# Substitutions in a minibinder against a TetR family regulator

The target is a TetR family transcriptional regulator from Oxalobacteraceae.

Target sequence: MAKPNVKEQIVTAGMTLFHSKGFNATSVQDITDAAGVPKGSFYNHFASKEELGVEVLQRYADQAGEIGALLGASSLPPRAWLRGYFGKLVESNVASAFDAGCMLGNFSTELSNQSPAIRNQARQSFAAMAKMLEDVIAQGQRDGSIGNAQPAPALANFTADAWQGAVLRAKAEKDRAPLDRFVAMVLDRILV

Starting binder sequence: SQEIHNRLVDEAFEIGEKLALARAKELGLVPGTKEYEDFVKNDTDRTAEALRPILHAEEAAKRQ

Predicted complex (target, then binder):
């Protein structure tokens, strides 16, 4: 009998395992066991674990863009959009008990020296997420709701970088306080 | 066929694991540590991925 959507089963298993355990700690066997498929099925869809890693990372970043798009459809003012966006990310960290962190940050730290392909995807994904923040910040600067006159790209990149630091610390502390501090500092001090 | 494909993939992983264990020993990695487990998992995957096309080409040559 034909197997239902084996590729998506593999991607789902890979995304879960890479996010929780890390790339190097996850074998092809671990992925295929979790997906309930033989190793041959993996190679019907992906030439390597690295190729799966690139797709998983891209899908992870796409999910963040979907959150942004949903908030944009609500026509939120810029600072409310930013608070909603990072609020969803805080909720995700709480839901994983701060174990998982941000897959994009995790992959970048683990693999940028090891995998040019994953490094390149991470670079693109960081740039895309920073651009999303930049567009919202620039809108706030144009309508006067964000008074900080620094260039929007600089504010966006700083904000994205500070978020990664906050997630790293929250993971170490098993506590939301670093994330809450990030939101308060960025939205109530820096982007005012 | 899928049966032949699965057999060749399994063979590649069997060879890859044996080689990874031998290399871990020569590198002095300590079994049971995270470093050892990560090395063996990654080296097995990398070796099996390299061997798959070679085993596939050898199988195709037998059928000519």
């Amino acid at each position: 009998m034909a197997k239902p959507n084996v590729k998506e089963q593999i991607v789902t298993a890979g995304m879960t395992l890479f996010h929780s355990k890390g790339f190097n700690a996850t074998s092809v066997q671990d992925i295929t066991d979790a997906a309930g498929v033989p190793k041959g099925s993996f190679y019907n869809h992906f030439a390597s674990k690295e190729e799966l890693g690139v797709e998983v990372l891209q899908r992870y970043a796409d999910q963040a863009g979907e959150i942004g798009a949903l908030l944009g459809a609500s026509s939120l003012p810029p600072r409310a959009w930013l608070r909603g966006y990072f609020g969803k990310l805080v909720e995700s960290n709480v839901a994983s008990a701060f174990d998982a962190g941000c897959m994009l940050g995790n992959f970048s730290t683990e693999l940028s020296n090891q995998s040019p392909a994953i490094r390149n995807q991470a670079r693109q994904s960081f740039a895309a997420m920073a651009k999303m923040l930049e567009d919202v910040i620039a809108q706030g600067q144009r309508d006067g709701s964000i008074g900080n006159a620094q260039p929007a790209p600089a504010l966006a990149n700083f904000t994205a970088d500070a978020w990664q630091g906050a997630v790293l610390r929250a993971k170490a502390e098993k506590d939301r306080a670093p994330l809450d501090r990030f939101v308060a500092m960025v939205l109530d001090r820096i982007l005012v | 066929s899928q049966e032949i494909h699965n057999r060749l993939v399994d063979e590649a992983f069997e060879i890859g694991e044996k080689l990874a264990l031998a290399r871990a020993k020569e590198l002095g990695l300590v079994p049971g540590t995270k470093e050892y487990e990560d090395f063996v998992k990654n080296d097995t995957d990398r070796t099996a991925e390299a061997l798959r096309p070679i085993l596939h080409a050898e199988e195709a040559a037998k059928r000519q």

All structures and outcomes here are computed rather than measured, so real binding may differ.

## Round 1: H5G

Q: Does H5G, in the binder's first helix, favour or disfavour binding?

A: It is predicted to disfavour binding, so the starting design remains the incumbent, the best so far. Neither version docks reliably, leaving no contacts to explain this, though glycine may loosen the helix.

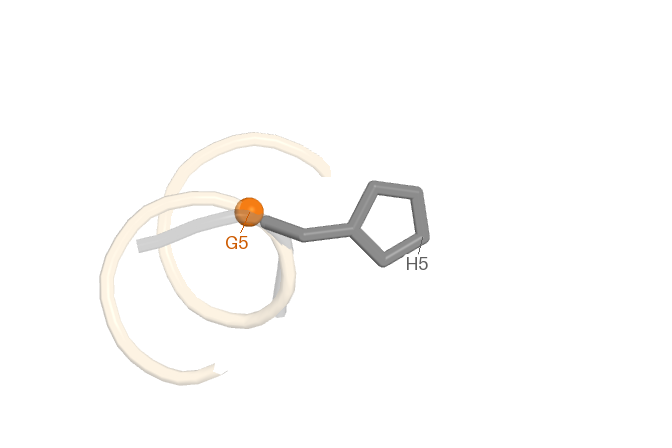
H5G is shown with the old side chain gray and the new orange; target residues, blue in close-ups, are too distant to appear. The close-ups each come from a single predicted structure, whose polar contacts are dashed; the text goes by what most predictions agree on, which may be fewer bonds.

## Round 2: R52F

Q: Would R52F, in the second helix, strengthen the binder's grip?

A: No, the predicted grip weakens, and Arg52 stays. The binder's placement is uncertain with either the charged chain or the aromatic ring, so the cause is unclear.

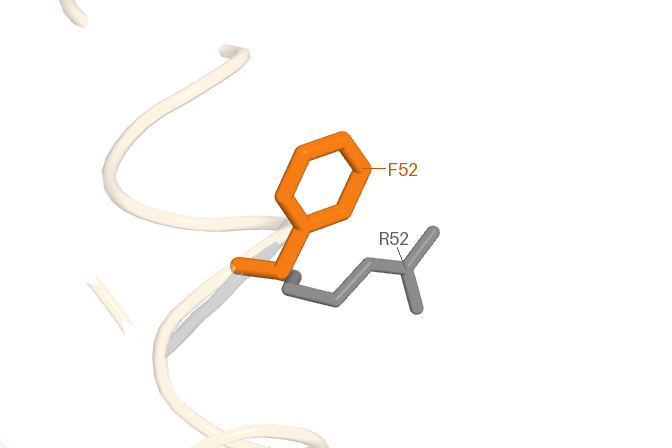
R52F is shown with the two binders overlaid.

## Round 3: K41N

Q: Suppose the second helix takes K41N. Is that an upgrade for binding?

A: Yes, a predicted upgrade, and it is kept. The previously unsettled binder now docks, with Asn41 against the target's Ser27. A short, neutral amide may fit there more easily than a long, positive lysine.

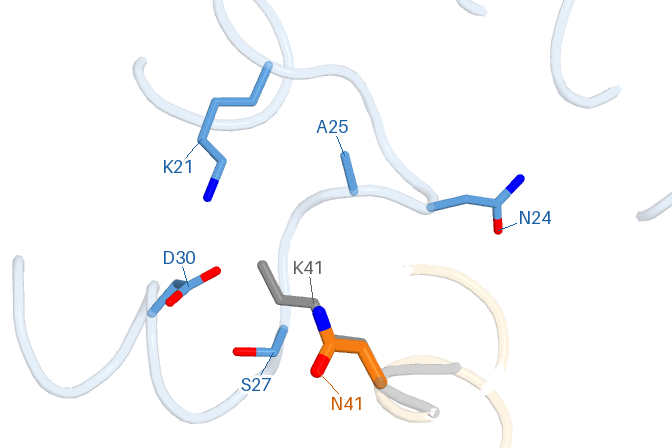
K41N is shown with target Asn24, Ala25, Ser27 and Asp30.

## Round 4: E49D

Q: Any binding penalty from E49D in the second helix?

A: Yes, a large predicted penalty. The incumbent's Glu49 lies against target Tyr43 and Ser48 and hydrogen-bonds to the backbone of target Lys49. Aspartate leaves no dependable docking. Its charge is the same, so shorter reach is a likely cause.

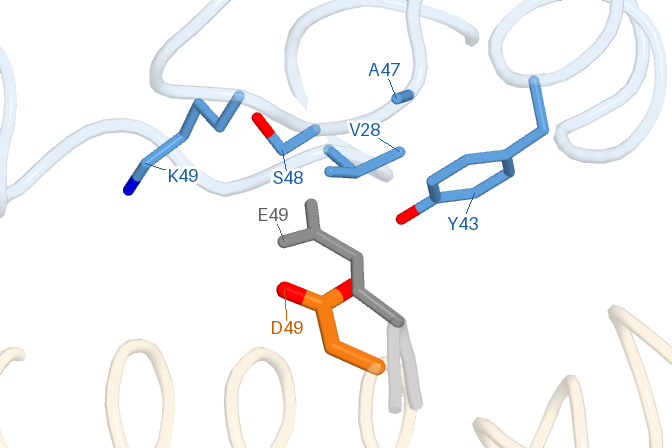
E49D is shown with target Tyr43, Ser48 and Lys49.

## Round 5: F13M

Q: Does F13M, in the first helix, help or hinder binding?

A: It greatly hinders modelled binding. The binder's Phe13 nestles against target Val28, Lys39 and Tyr43, whereas the methionine variant finds no clear position. A flexible chain probably cannot replace the ring's broad, rigid surface.

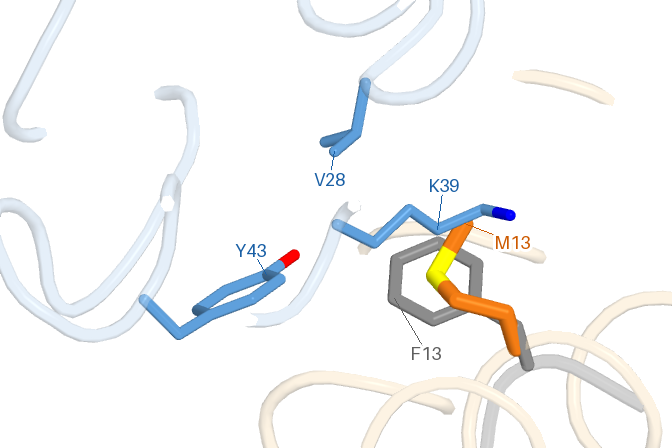
F13M is overlaid on the earlier pose beside target Val28, Lys39 and Tyr43.

## Round 6: V9R

Q: Would V9R, in the first helix, tighten the binder's hold?

A: No, the computed hold is far weaker. The binder's Val9 rests on target Lys39, Gly40 and Tyr43, and arginine makes the docking uncertain. It may be too long for this snug spot, and it brings positive charge near the target's lysine.

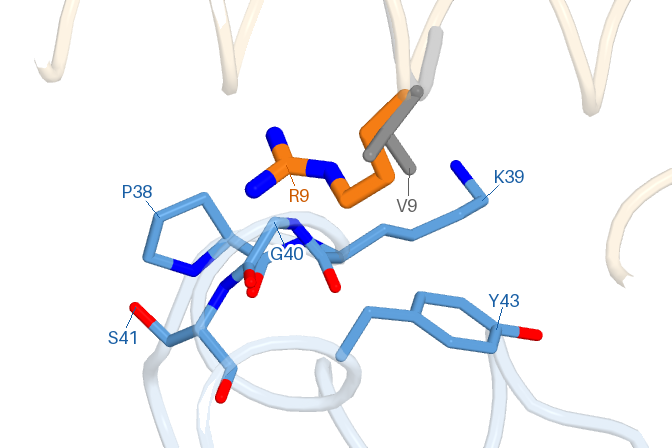
V9R is overlaid on the earlier pose beside target Lys39, Gly40 and Tyr43.

## Round 7: Q2L

Q: Suppose Q2L goes in near the start of the first helix. Is that an upgrade?

A: No, a predicted downgrade. The binder's Gln2 hydrogen-bonds to target Asn44, which leucine only grazes. Leucine has no polar group to make that bond, which plausibly explains the loss.

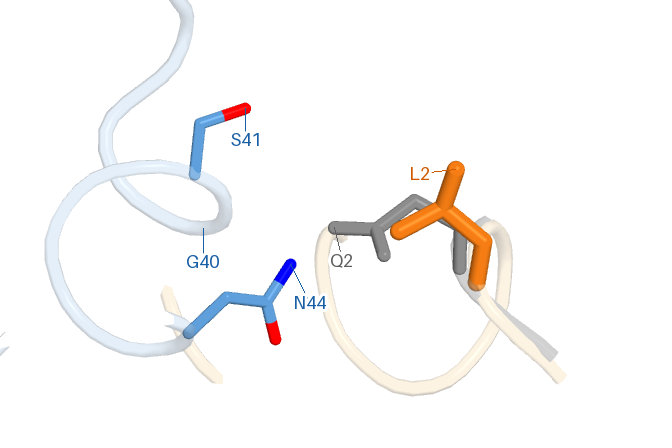
Q2L is shown with target Gly40, Ser41 and Asn44.

## Round 8: R46P

Q: Is there a binding cost to R46P in the second helix?

A: Yes, a heavy cost is predicted. The binder's Arg46 has no lasting target contact, yet proline unsettles the whole complex. Proline lacks the backbone hydrogen a helix needs, so it may distort the stretch carrying the binder's Asp45 and Glu49.

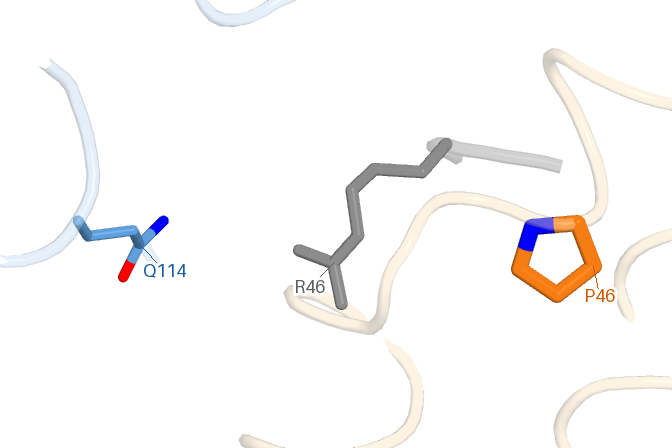
R46P is overlaid on the earlier pose beside target Gln114.

## Round 9: R52I

Q: Does R52I favour or disfavour binding?

A: It favours predicted binding and joins K41N in the incumbent. Both arginine and isoleucine lean on target Tyr43 from the second helix. The partner is unchanged, but a compact hydrophobic side chain may suit its ring better than a mobile, charged one.

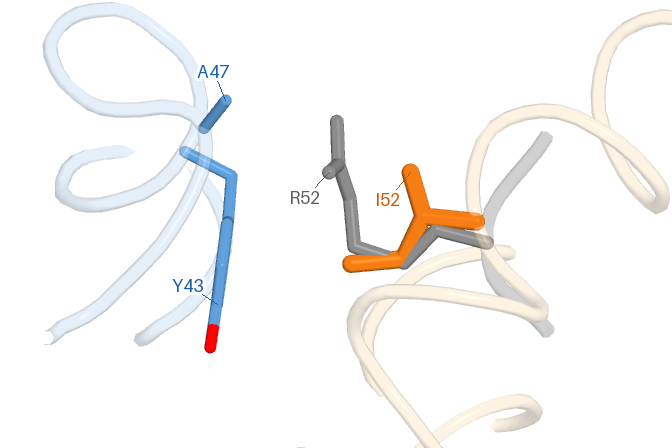
R52I is shown with target Tyr43 and Ala47.

## Round 10: I52F

Q: Would I52F strengthen the grip?

A: No, the modelled grip weakens sharply, so Ile52 stays. Phenylalanine fails to maintain isoleucine's contact with target Tyr43. It also fares poorly in round 2, suggesting that shape matters here beyond hydrophobicity alone.

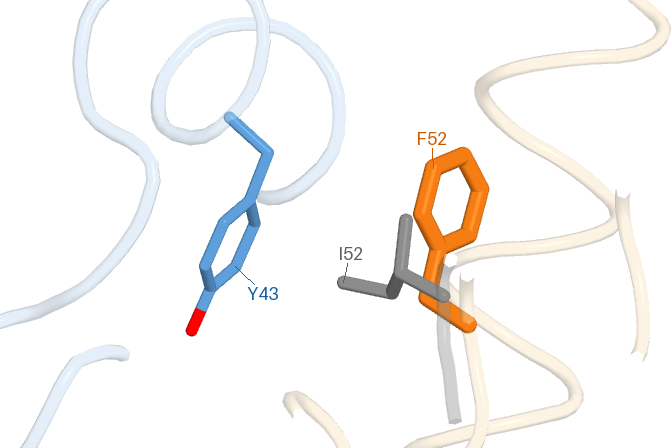
I52F is shown with target Tyr43.

## Round 11: F13Y

Q: Suppose F13Y is swapped in. Is that an upgrade?

A: Yes, a computed upgrade, and it is carried forward. The binder's Tyr13 still meets target Lys39 and Tyr43, loses target Val28, and adds a hydrogen bond to Tyr43. Elsewhere, binder Asn42 stops packing against target Asn24, and binder Glu49 loses its own hydrogen bond to Tyr43. The new hydroxyl's bond may outweigh these losses.

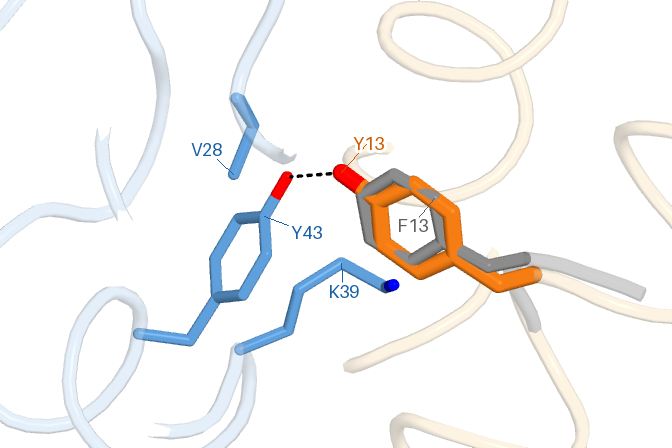
F13Y is shown with target Val28, Lys39 and Tyr43.

## Round 12: H5F

Q: Any binding penalty from H5F?

A: None is predicted, and no bonus either, so His5 stays. Histidine touches target Gly40 and Tyr43 and hydrogen-bonds to the Gly40 backbone and target Asn44. Phenylalanine lies against all three without those bonds, so its packing perhaps compensates.

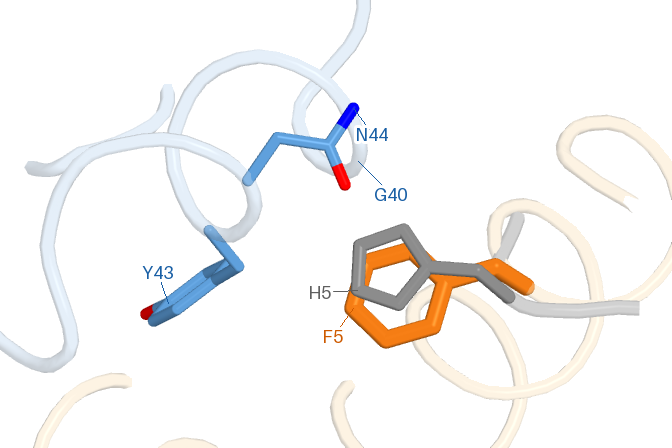
H5F is shown with target Gly40, Tyr43 and Asn44.

## Round 13: N6F

Q: Does N6F, in the first helix, help or hinder binding?

A: It is expected to help, and the incumbent takes this substitution. The binder's Asn6 only brushes target Gly40, while Phe6 settles against both Pro38 and Gly40. Proline's ring and glycine's exposed backbone probably offer a good surface for an aromatic group.

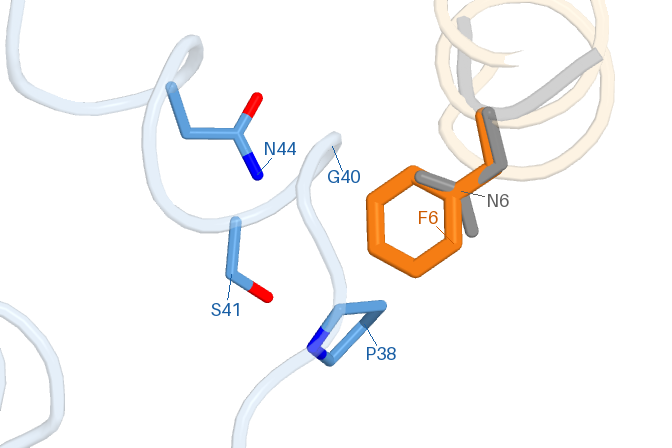
N6F is shown with target Pro38, Gly40, Ser41 and Asn44.

## Round 14: A60E

Q: Would A60E, late in the second helix, tighten the hold?

A: No, predicted binding stays roughly where it is, and Ala60 remains. Neither residue keeps in touch with the target, so the added charge probably faces solvent.

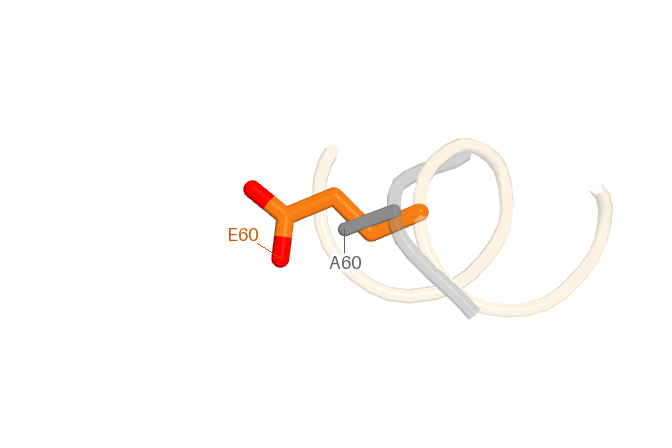
A60E is shown with no target residue nearby.

## Round 15: D45W

Q: Suppose the second helix takes D45W. Is that an upgrade?

A: No, a severe predicted downgrade. The binder's Asp45 sits against target Val28 and hydrogen-bonds to its backbone; with tryptophan, no reliable arrangement emerges. The bulky ring cannot accept a hydrogen bond as a carboxylate does, and it may crowd the site.

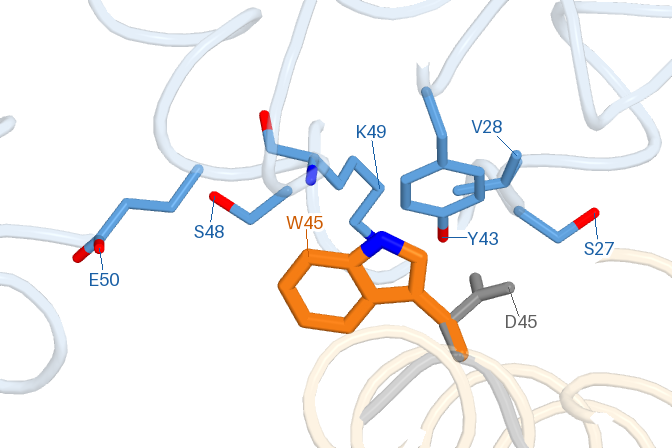
D45W is overlaid on the earlier pose beside target Ser27, Val28 and Lys49.

## Round 16: R46K

Q: Does R46K carry a binding penalty?

A: Neither a penalty nor a bonus is computed, and Arg46 stays. Neither side chain engages the target steadily. Lysine preserves the charge and suits a helix, consistent with proline's effect in round 8 coming from the backbone.

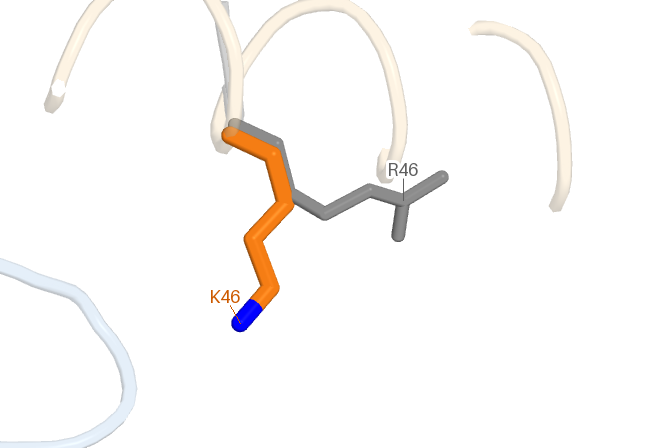
R46K is shown with no target residue nearby.

## Round 17: E49K

Q: Does E49K favour or disfavour binding?

A: It strongly disfavours predicted binding. The incumbent's Glu49 contacts target Tyr43 and Ser48 and bonds to the backbone of target Lys49, while the variant has no settled placement. Since aspartate also fares badly, this position seems to need both an acceptor and enough reach.

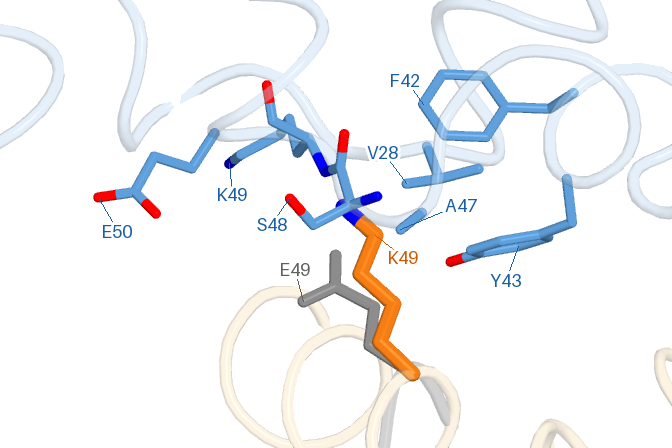
E49K is overlaid on the earlier pose beside target Tyr43, Ser48 and Lys49.

## Round 18: K34P

Q: Would K34P, in the second helix, strengthen the grip?

A: No, modelled binding is about the same, and Lys34 stays. Lysine only skims target Ala25, and proline makes no lasting contact. Unlike position 46, this site lies at the start of the helix, where proline is often tolerated.

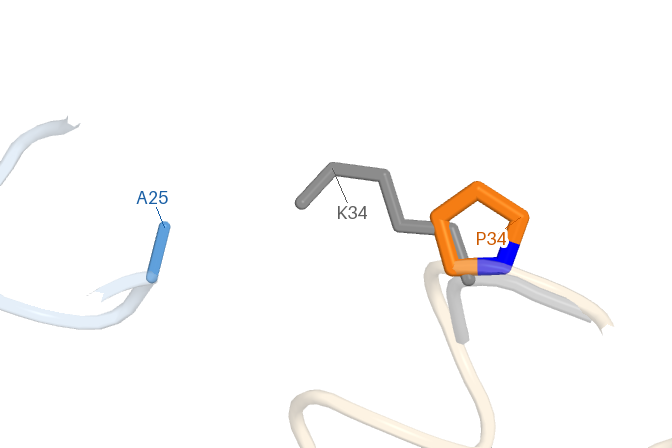
K34P is shown with target Ala25.

## The final design and what the target wants

The best design carries N6F, F13Y, K41N and R52I. It has a confidently modelled interface and is predicted to bind far better than the start.

Final sequence: SQEIHFRLVDEAYEIGEKLALARAKELGLVPGTKEYEDFVNNDTDRTAEALIPILHAEEAAKRQ

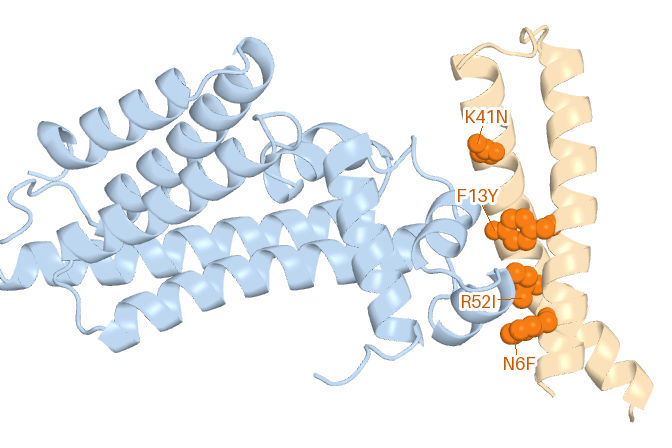
The final complex is shown with the target pale blue, the binder pale orange and the substituted side chains as orange spheres.

The predictions favour a binder that surrounds target Tyr43 and covers the neighbouring Pro38 to Gly40 stretch. On the binder's first helix, that means hydrogen-bonding glutamine at 2, histidine or phenylalanine at 5, phenylalanine at 6, compact valine at 9, and tyrosine's ring and hydroxyl at 13.

On the second helix, they favour short, neutral Asn41 against target Ser27 and branched Ile52 against target Tyr43. Between these, binder Asn42, Asp45 and Glu49 hydrogen-bond to the target backbone at Asn24, Val28 and Lys49 respectively, although no substitution tests Asn42.

The predictions argue against shortening the binder's Glu49 or reversing its charge, and against leucine at 2, glycine at 5, arginine at 9, methionine at 13, tryptophan at 45, phenylalanine at 52 and a mid-helix proline at 46.